A binder for this site on Replication factor A protein 3 from Glomeraceae faces two kinds of chemistry side by side. One patch displays methionine, proline and phenylalanine, nonpolar side chains that are best shielded from water. Beside it lie aspartates, whose charges are costly to bury without a partner. The binder here is a nanobody, and each trial compares a variant with the reference, the best design so far. Every structure and effect described is a computed prediction, with no binding measurements behind it.

Target sequence: MNNKTEPSSPRINFSLLSKYRGQTVRCIGRVLNTTKTDATLETCDRGQVTVHLEPDTTLMPFSNVEVVGRVTTELGIKVYVTYDINDDFDFDFYNSLVKLSQNYPNLFS

Starting nanobody: QVQLQESGGGLVQAGGSLRLSCAASGRVKGIVQEGWFRQAPGKEREFVATIKLKRGKPYYTDSVKGRFTISRDNAKNTVYLQMNSLKPDDTAVYYCAAKYRQETDGEKLKSKPYWGQGTQVTVSS

In silico complex, binder last:
């Protein structure tokens, strides 16, 4: 049996959430606040997305993260995994890459 | 991994002050952000304050702004929380937390903090 490489999940910003409802996506943002099971991320296009975390998970407020998860019907993200993003990350440049990826999906898959 | 040890908790009257310390030992290289959380009985753990280690920039939850100050002694690998004008609502176990920088290119560190054991702060009315 051959192992297949899983396709990478699309990288999105706030404006793209509705397009990807029900799909697994990658979203980079800054943690603005947290509750017991959720966090609010400020995305690269300055939107706010609620992310739903696994139990007993806490994100550090005012850190940058990438979440991988499924876009919910309420346009939040149910998170499967979270990765650190450095403090010097260029959100404006990344947002340009997200927009470009929508025009050239085969180059960014 | 890092070991975080909180100290400085205790019983204090409303309006009083306490200074919490959190000493980091073990794997301290690569820590980029530290902070304080608290948990009152029957409540979820909540954010209090954080400090970015590179520039020392602090951030606070709204209920403690102007009363609490977070700071760090880089030589001692110790973060402090100066708590002034304490209120009974500040009563909680206070936990120190640390977050590491993203590691090597071939491996991503999950973005969750490492925790200390906690120190009790009790503010009597």
């Amino acid at each position: 049996m051959n192992n297949k490489t899983e396709p990478s999940s699309p990288r999105i910003n706030f404006s793209l959430l509705s397009k990807y409802r029900g799909q697994t996506v990658r979203c980079i943002g800054r943690v603005l606040n947290t509750t017991k099971t959720d966090a609010t991320l400020e995305t690269c296009d300055r939107g706010q997305v609620t992310v739903h975390l696994e139990p007993d998970t806490t994100l550090m407020p005012f850190s940058n993260v990438e979440v991988v998860g499924r876009v919910t019907t309420e346009l939040g993200i149910k998170v499967y995994v979270t990765y650190d993003i450095n403090d010097d990350f260029d959100f404006d440049f990344y947002n340009s890459l997200v927009k470009l990826s929508q025009n050239y999906p085969n180059l960014f898959s | 991994q890092v070991q975080l040890q909180e100290s400085g908790g205790g019983l204090v009257q409303a309006g009083g002050s306490l200074r919490l310390s959190c000493a980091a030992s073990g794997r301290v290289k690569g820590i980029v952000q530290e902070g304080w959380f608290r948990q009152a009985p029957g409540k979820e753990r909540e954010f209090v304050a954080t400090i970015k280690l590179k520039r020392g920039k602090p951030y606070y939850t709204d209920s403690v702004k102007g009363r609490f100050t977070i700071s760090r002694d880089n030589a001692k690998n110790t973060v402090y929380l100066q708590m002034n004008s304490l209120k009974p609502d500040d009563t909680a176990v206070y936990y120190c937390a640390a977050k590491y920088r993203q590691e090597t290119d071939g491996e991503k560190l999950k973005s969750k903090p490492y925790w200390g054991q906690g120190t009790q702060v009790t503010v009597s009315s």

Numbering runs sequentially along each chain and follows no antibody scheme. Substitutions are always in the binder, whose three variable loops are called CDR1, CDR2 and CDR3. The starting nanobody is the first reference.

The first trial makes Thr50→Leu + Leu109→Tyr, and our model estimates that the pair diminishes binding. In CDR2, Thr50 rests against target Phe62, and the larger leucine also reaches target Pro61. In CDR3, Leu109 grazes target Thr82 and Tyr83, whereas tyrosine finds no lasting partner. This trial alone cannot assign the loss to either substitution.

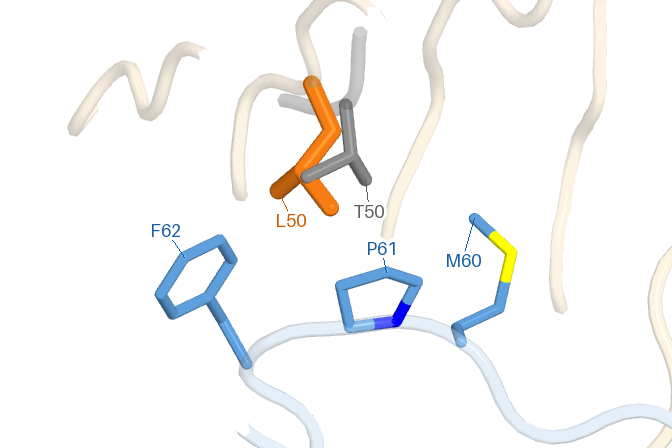
Thr50→Leu beside target Met60, Pro61 and Phe62, with the old side chain gray, the new one orange and target residues blue. In every panel, a dashed line is a polar contact in that particular model; only those that persist from model to model count as bonds in the text.

In this model, Ile31→Thr + Lys108→Gly appears to leave binding no better or worse. Position 31 in CDR1 makes no steady contact either way. Glycine at 108 gives up a salt bridge to target Glu66 and most of the packing on target Tyr83, but it also removes a positive charge near target Arg26. These effects may offset each other.

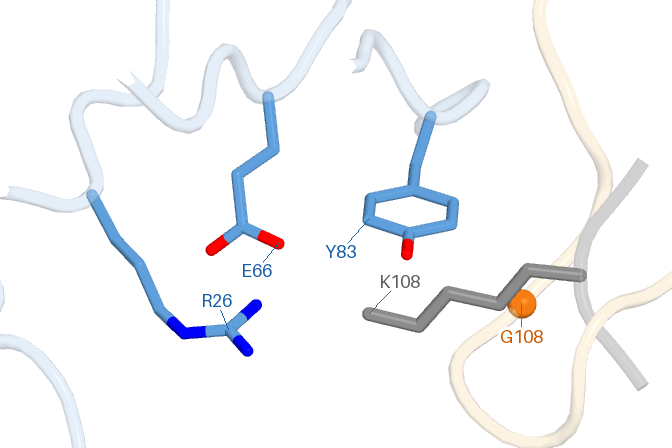
Lys108→Gly with target Arg26, Glu66 and Tyr83.

Given Lys54→Arg, the nanobody is expected to bind much as before. The CDR2 lysine forms a salt bridge with target Asp88, which arginine only brushes. That ion pair therefore seems to contribute little, as is common where water competes for surface charges.

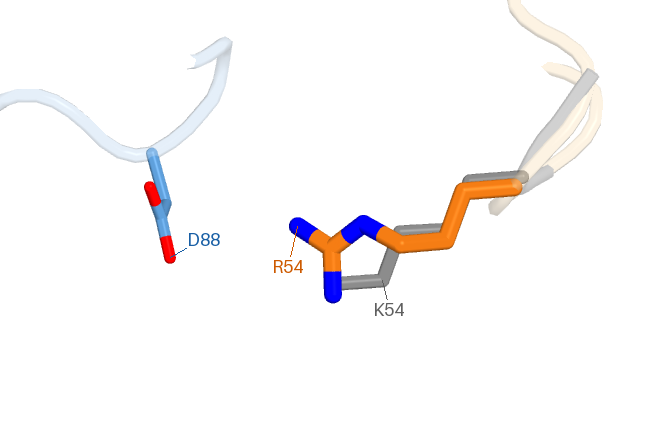
Lys54→Arg beside target Asp88.

For Gln33→Thr + Pro113→His, the predicted verdict is strongly destabilizing for binding. Gln33 in CDR1 lies against target Met60 and hydrogen-bonds to the backbone of target Pro61; the shorter threonine loses that bond and scarcely reaches Met60. His113 in CDR3 gains a hydrogen bond to the backbone of target Thr58 and contact with Met60, but the pose shifts, and binder framework residues Phe37 and Glu44 lose contacts. Local gains may count for little when the whole binder is displaced.

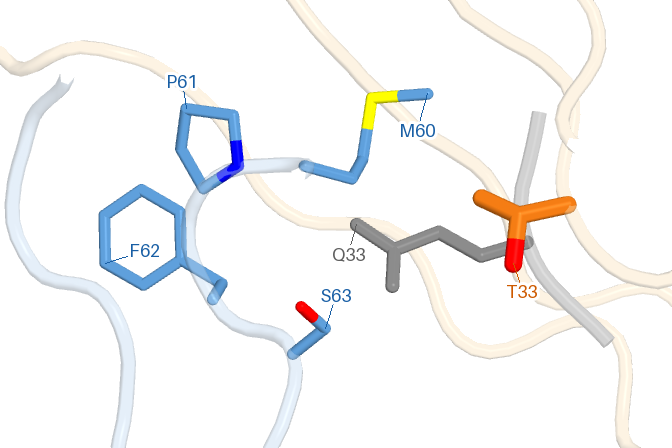
Gln33→Thr with target Met60, Pro61, Phe62 and Ser63.

Our model estimates that Gly35→Arg + Gln102→Arg greatly diminishes binding. In the reference, Gly35 just touches target Met60 and Gln102 leans on target Asp84. The variant cannot be placed reliably, so there are no new contacts to interpret. An arginine may not fit where glycine sits, but neither substitution is tested alone.

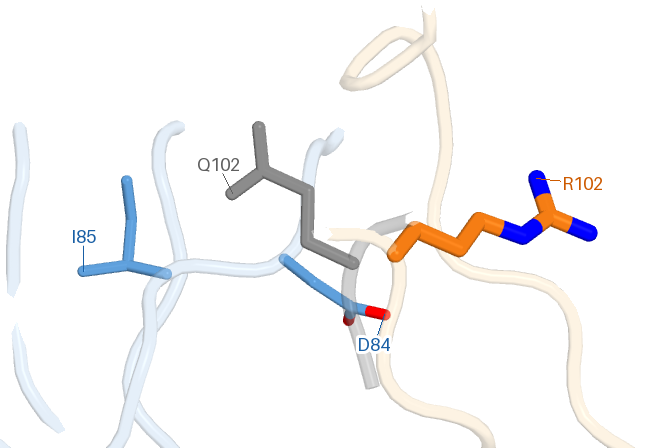
Gln102→Arg near target Asp84 and Ile85, with the variant laid onto the earlier design's pose.

With Tyr59→Asn, modelled binding appears about the same. Both side chains at this CDR2 position touch target Phe62, and binder Gln102 picks up hydrogen bonds to target Asp84. An aromatic ring does not seem essential at 59.

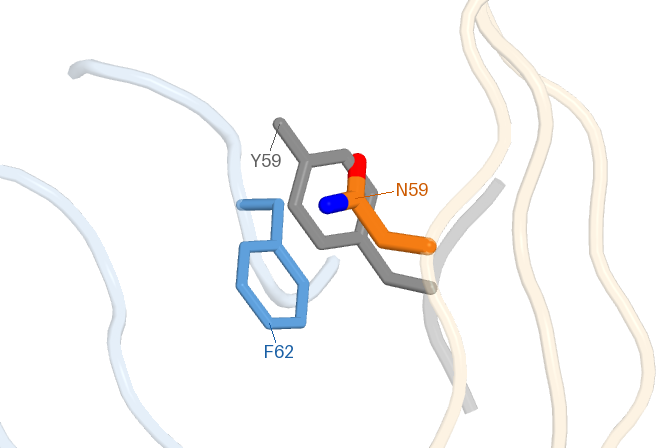
Tyr59→Asn beside target Phe62.

If the binder receives Leu109→Tyr alone, it is predicted to bind no differently. The faint contact with target Thr82 and Tyr83 disappears at no evident cost. This helps untangle the first trial: since the tyrosine is tolerated, Thr50→Leu becomes the likelier cause of that loss.

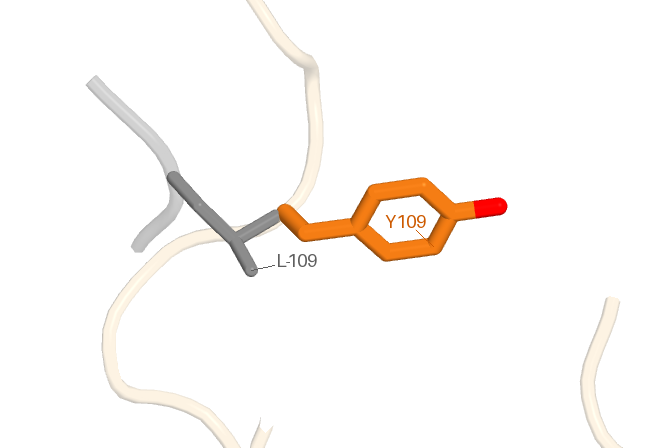
Leu109→Tyr, with the old binder laid onto the new pose and no target residue close enough to draw.

The computed verdict on Tyr59→Phe is neutral for binding. The ring still meets target Phe62 without its hydroxyl, suggesting that this group adds little. The starting nanobody remains the reference.

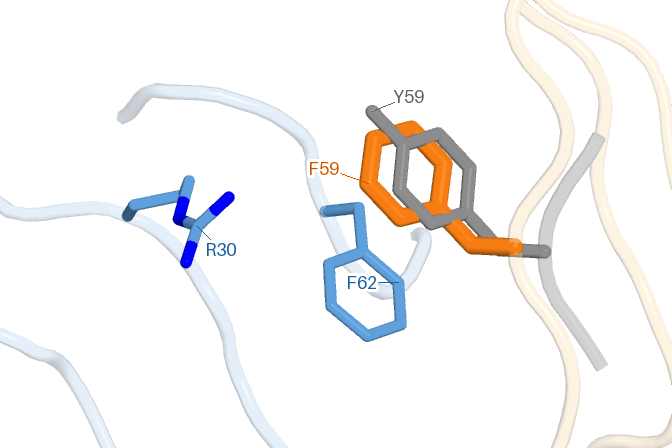
Tyr59→Phe with target Arg30 and Phe62.

Our model estimates that Pro113→Ile boosts binding. Proline touches only target Thr58, while isoleucine spreads across target Thr58, Leu59 and Met60. Nearby, binder Leu109 gains a backbone-to-backbone hydrogen bond with target Asp84, although binder Ser111 loses its bond to that residue. The branched hydrocarbon plausibly covers the nonpolar patch better, and removing proline may let CDR3 settle differently. This variant becomes the reference.

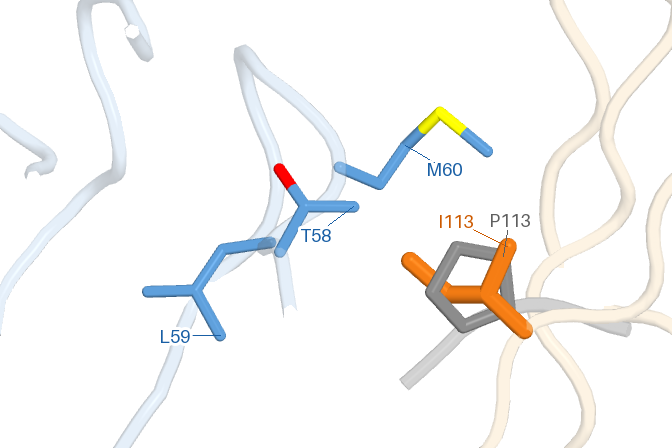
Pro113→Ile with target Thr58, Leu59 and Met60.

In this model, Thr50→Gly + Tyr59→Ser appears to leave the nanobody worse at binding. Both original residues touch target Phe62. Serine keeps a contact, but glycine has no side chain to offer. Shrinking both probably leaves the target's ring less well covered, and new CDR3 contacts through Gln102 do not make up the difference.

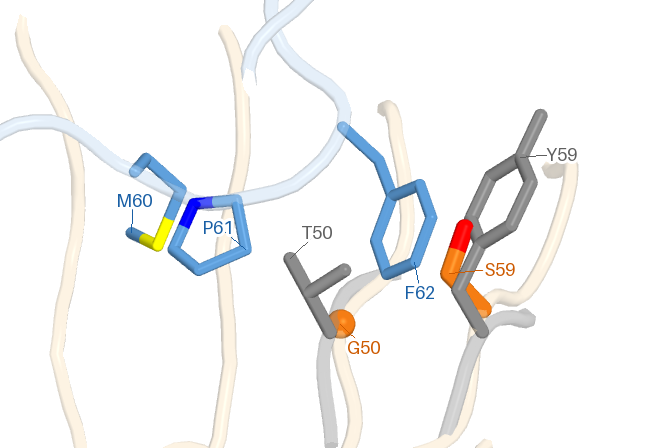
Thr50→Gly + Tyr59→Ser with target Met60, Pro61 and Phe62.

Given Glu34→Met + Lys99→Arg, the nanobody is expected to bind better. Lys99 in CDR3 lies against target Met60 and Ser63 and pairs with target Asp84. Arginine keeps that packing, while its broad guanidinium group bridges to both Asp84 and Asp87. Met34 makes no steady contact, though removing a glutamate near an acidic surface could help, so the credit cannot be divided. Salt bridges from binder Lys54 and Arg55 to target Asp88 are lost. Both substitutions join Ile113 in the reference.

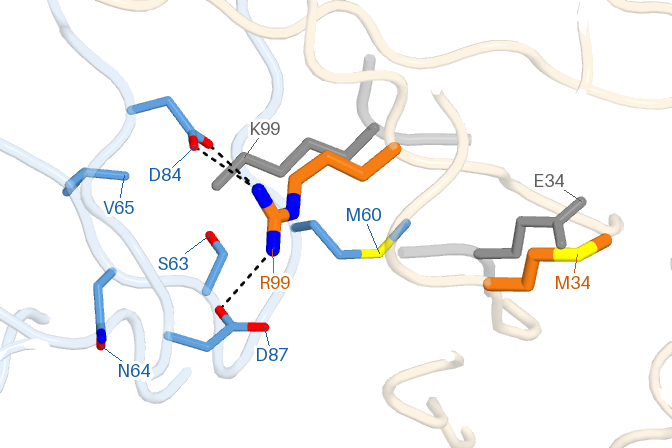
Glu34→Met + Lys99→Arg with target Met60, Ser63, Asp84 and Asp87.

For Arg101→Val, the predicted verdict is neutral. Valine keeps contact with target Asp84 but surrenders salt bridges to it and to target Asp87. With binder Arg99 already serving both aspartates, a second positive charge in this part of CDR3 may be redundant. The reference keeps Arg101.

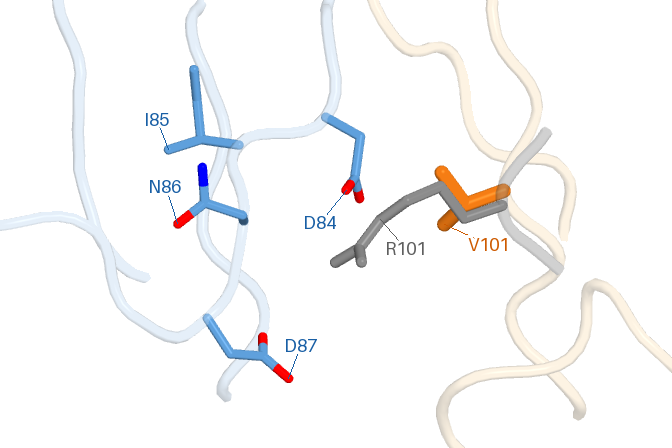
Arg101→Val with target Asp84, Ile85, Asn86 and Asp87.

By our model's estimate, Arg99→Ile + Ser111→Thr sharply diminishes binding. No dependable pose emerges for this variant. Isoleucine cannot replace the arginine's salt bridges, and threonine adds a methyl group where serine hydrogen-bonds to target Asp84. Either could contribute.

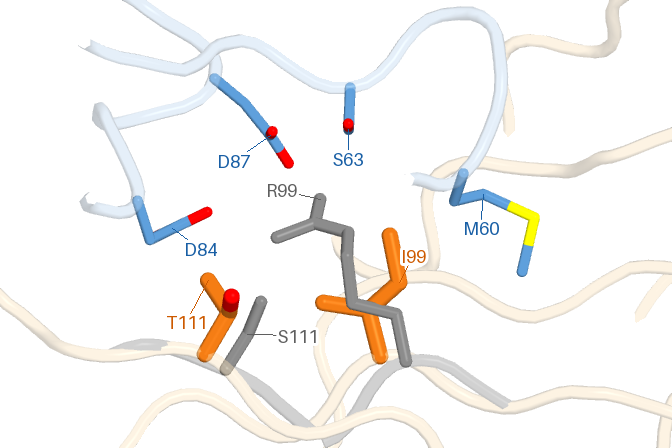
Arg99→Ile + Ser111→Thr with target Met60, Ser63, Asp84 and Asp87.

On its own, Arg99→Gln appears in the model to leave binding far worse. Glutamine still touches target Met60 and hydrogen-bonds to target Asp84, but the salt bridges vanish, as does the bond from binder Gln33 to the target backbone. A neutral hydrogen bond seems a poor replacement for charge here.

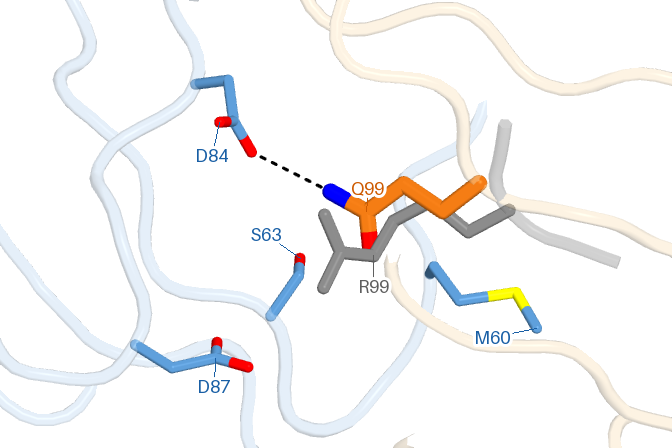
Arg99→Gln with target Met60, Ser63, Asp84 and Asp87.

If the binder is given Ser111→Gly, it is predicted to bind less well. In the current reference, serine touches and hydrogen-bonds to target Asp84. Glycine merely skims target Thr58 and Leu59, and binder Arg101 also loses its hold on Asp84. The small hydroxyl may help position the loop, which glycine would also make more flexible.

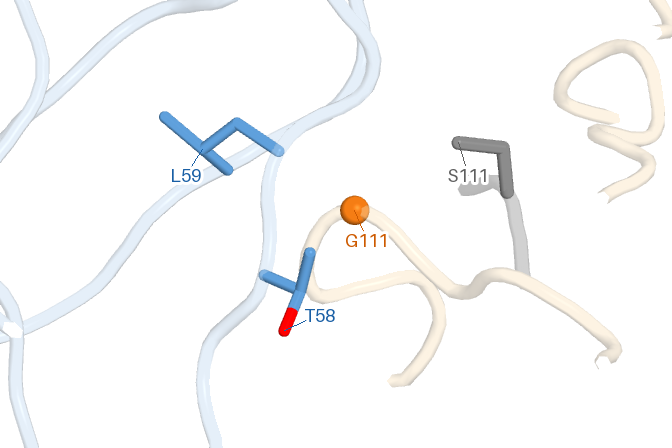
Ser111→Gly near target Thr58 and Leu59, with the old binder laid onto the new pose.

The computed verdict on Arg99→Phe is destabilizing for binding. The ring preserves packing against target Met60 and Ser63 but offers the aspartates no countercharge. The loss is smaller than with glutamine, which suggests that packing supplies part of the arginine's value.

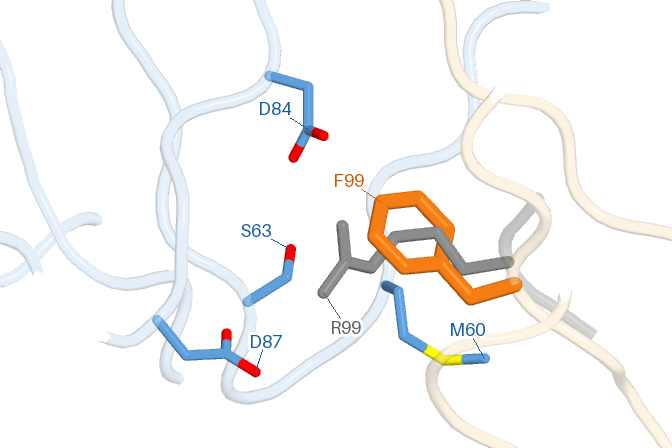
Arg99→Phe with target Met60, Ser63, Asp84 and Asp87.

Our model estimates that Arg99→Asn + Arg101→Tyr diminishes binding. Asparagine retains only the contact with target Met60, while tyrosine lies against target Tyr83 and Asp84. Neither position now forms a salt bridge. The contacts do not clearly explain why this costs less than Arg99→Gln alone.

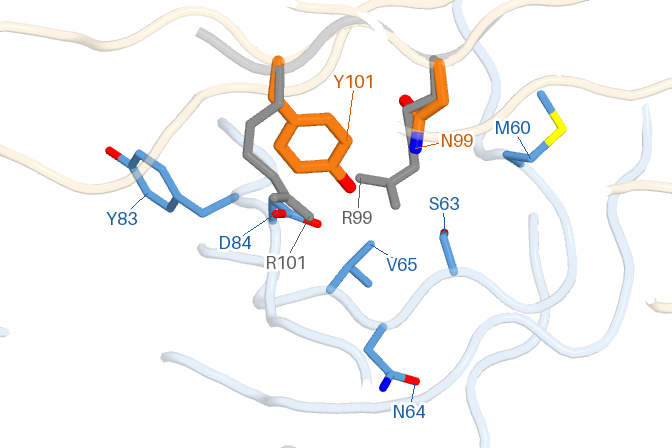
Arg99→Asn + Arg101→Tyr near target Met60, Ser63, Tyr83 and Asp84, with the old binder laid onto the new pose.

In this model, Thr50→Met appears to make a poorer binder. Methionine still meets target Phe62, but binder Arg99 loses its salt bridge to target Asp87, and binder Ser111 its packing on target Asp84. As suspected for leucine, a longer side chain may fit this spot badly, here disturbing contacts some way off.

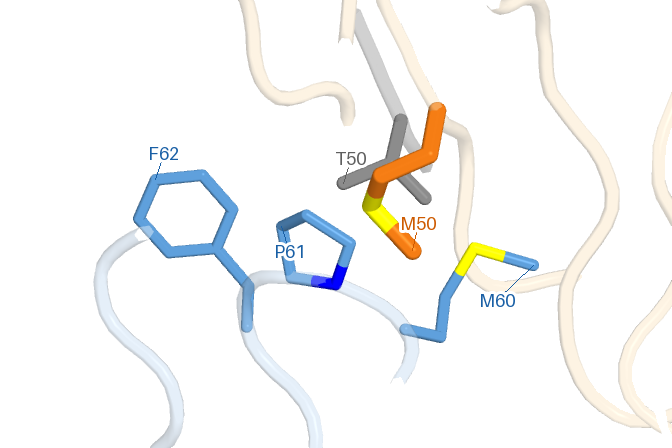
Thr50→Met with target Met60, Pro61 and Phe62.

Given Tyr59→Trp + Arg99→Tyr, the nanobody is expected to bind far worse. Tryptophan reaches target Leu32 as well as Phe62, but binder Phe47 loses its contact with that phenylalanine. Tyr99 keeps the packing on target Met60 and Ser63 while trading salt bridges for a hydrogen bond to target Asp84. Binder Lys108 also parts from target Glu66. The lost charge fits the other results at 99, though the bulky tryptophan may share the blame.

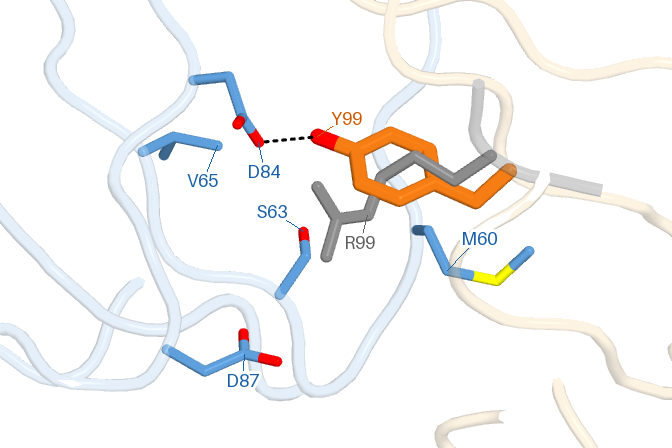
Arg99→Tyr with target Met60, Ser63, Val65, Asp84 and Asp87.

The best design overall carries Glu34→Met + Lys99→Arg + Pro113→Ile. It is predicted to bind far better than the starting nanobody, and its interface is modelled with confidence.

Final sequence: QVQLQESGGGLVQAGGSLRLSCAASGRVKGIVQMGWFRQAPGKEREFVATIKLKRGKPYYTDSVKGRFTISRDNAKNTVYLQMNSLKPDDTAVYYCAARYRQETDGEKLKSKIYWGQGTQVTVSS

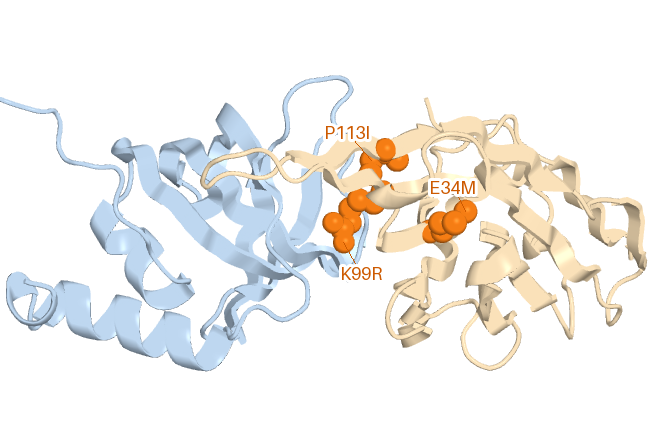
The whole final complex, with the target pale blue, the binder pale orange and side chains that differ from the start as orange spheres.

For the target's acidic stretch, the predictions favor a long, positively charged side chain at binder position 99. Arginine there lies along target Met60 and Ser63 and pairs with target Asp84 and Asp87, and every variant with a neutral replacement fares worse. Binder Ser111 supports this region with a small hydrogen-bonding side chain. Other salt bridges seem less valuable: those from binder positions 54, 101 and 108 can each be lost with little predicted change.

For the nonpolar patch at target Met60, Pro61 and Phe62, the predictions favor a close fit. On the binder, that means a branched hydrophobic isoleucine at 113 and a compact threonine at 50, alongside Gln33 with its bond to the target backbone and the framework rings of Phe37 and Phe47. Position 59 accepts tyrosine, phenylalanine or asparagine. The changes to avoid are removing the charge at 99, stripping the side chain from 111, enlarging 50, and shrinking 50 and 59 together. The pairs Gln33→Thr + Pro113→His and Gly35→Arg + Gln102→Arg, which shift or unsettle the modelled pose, are also strongly disfavored.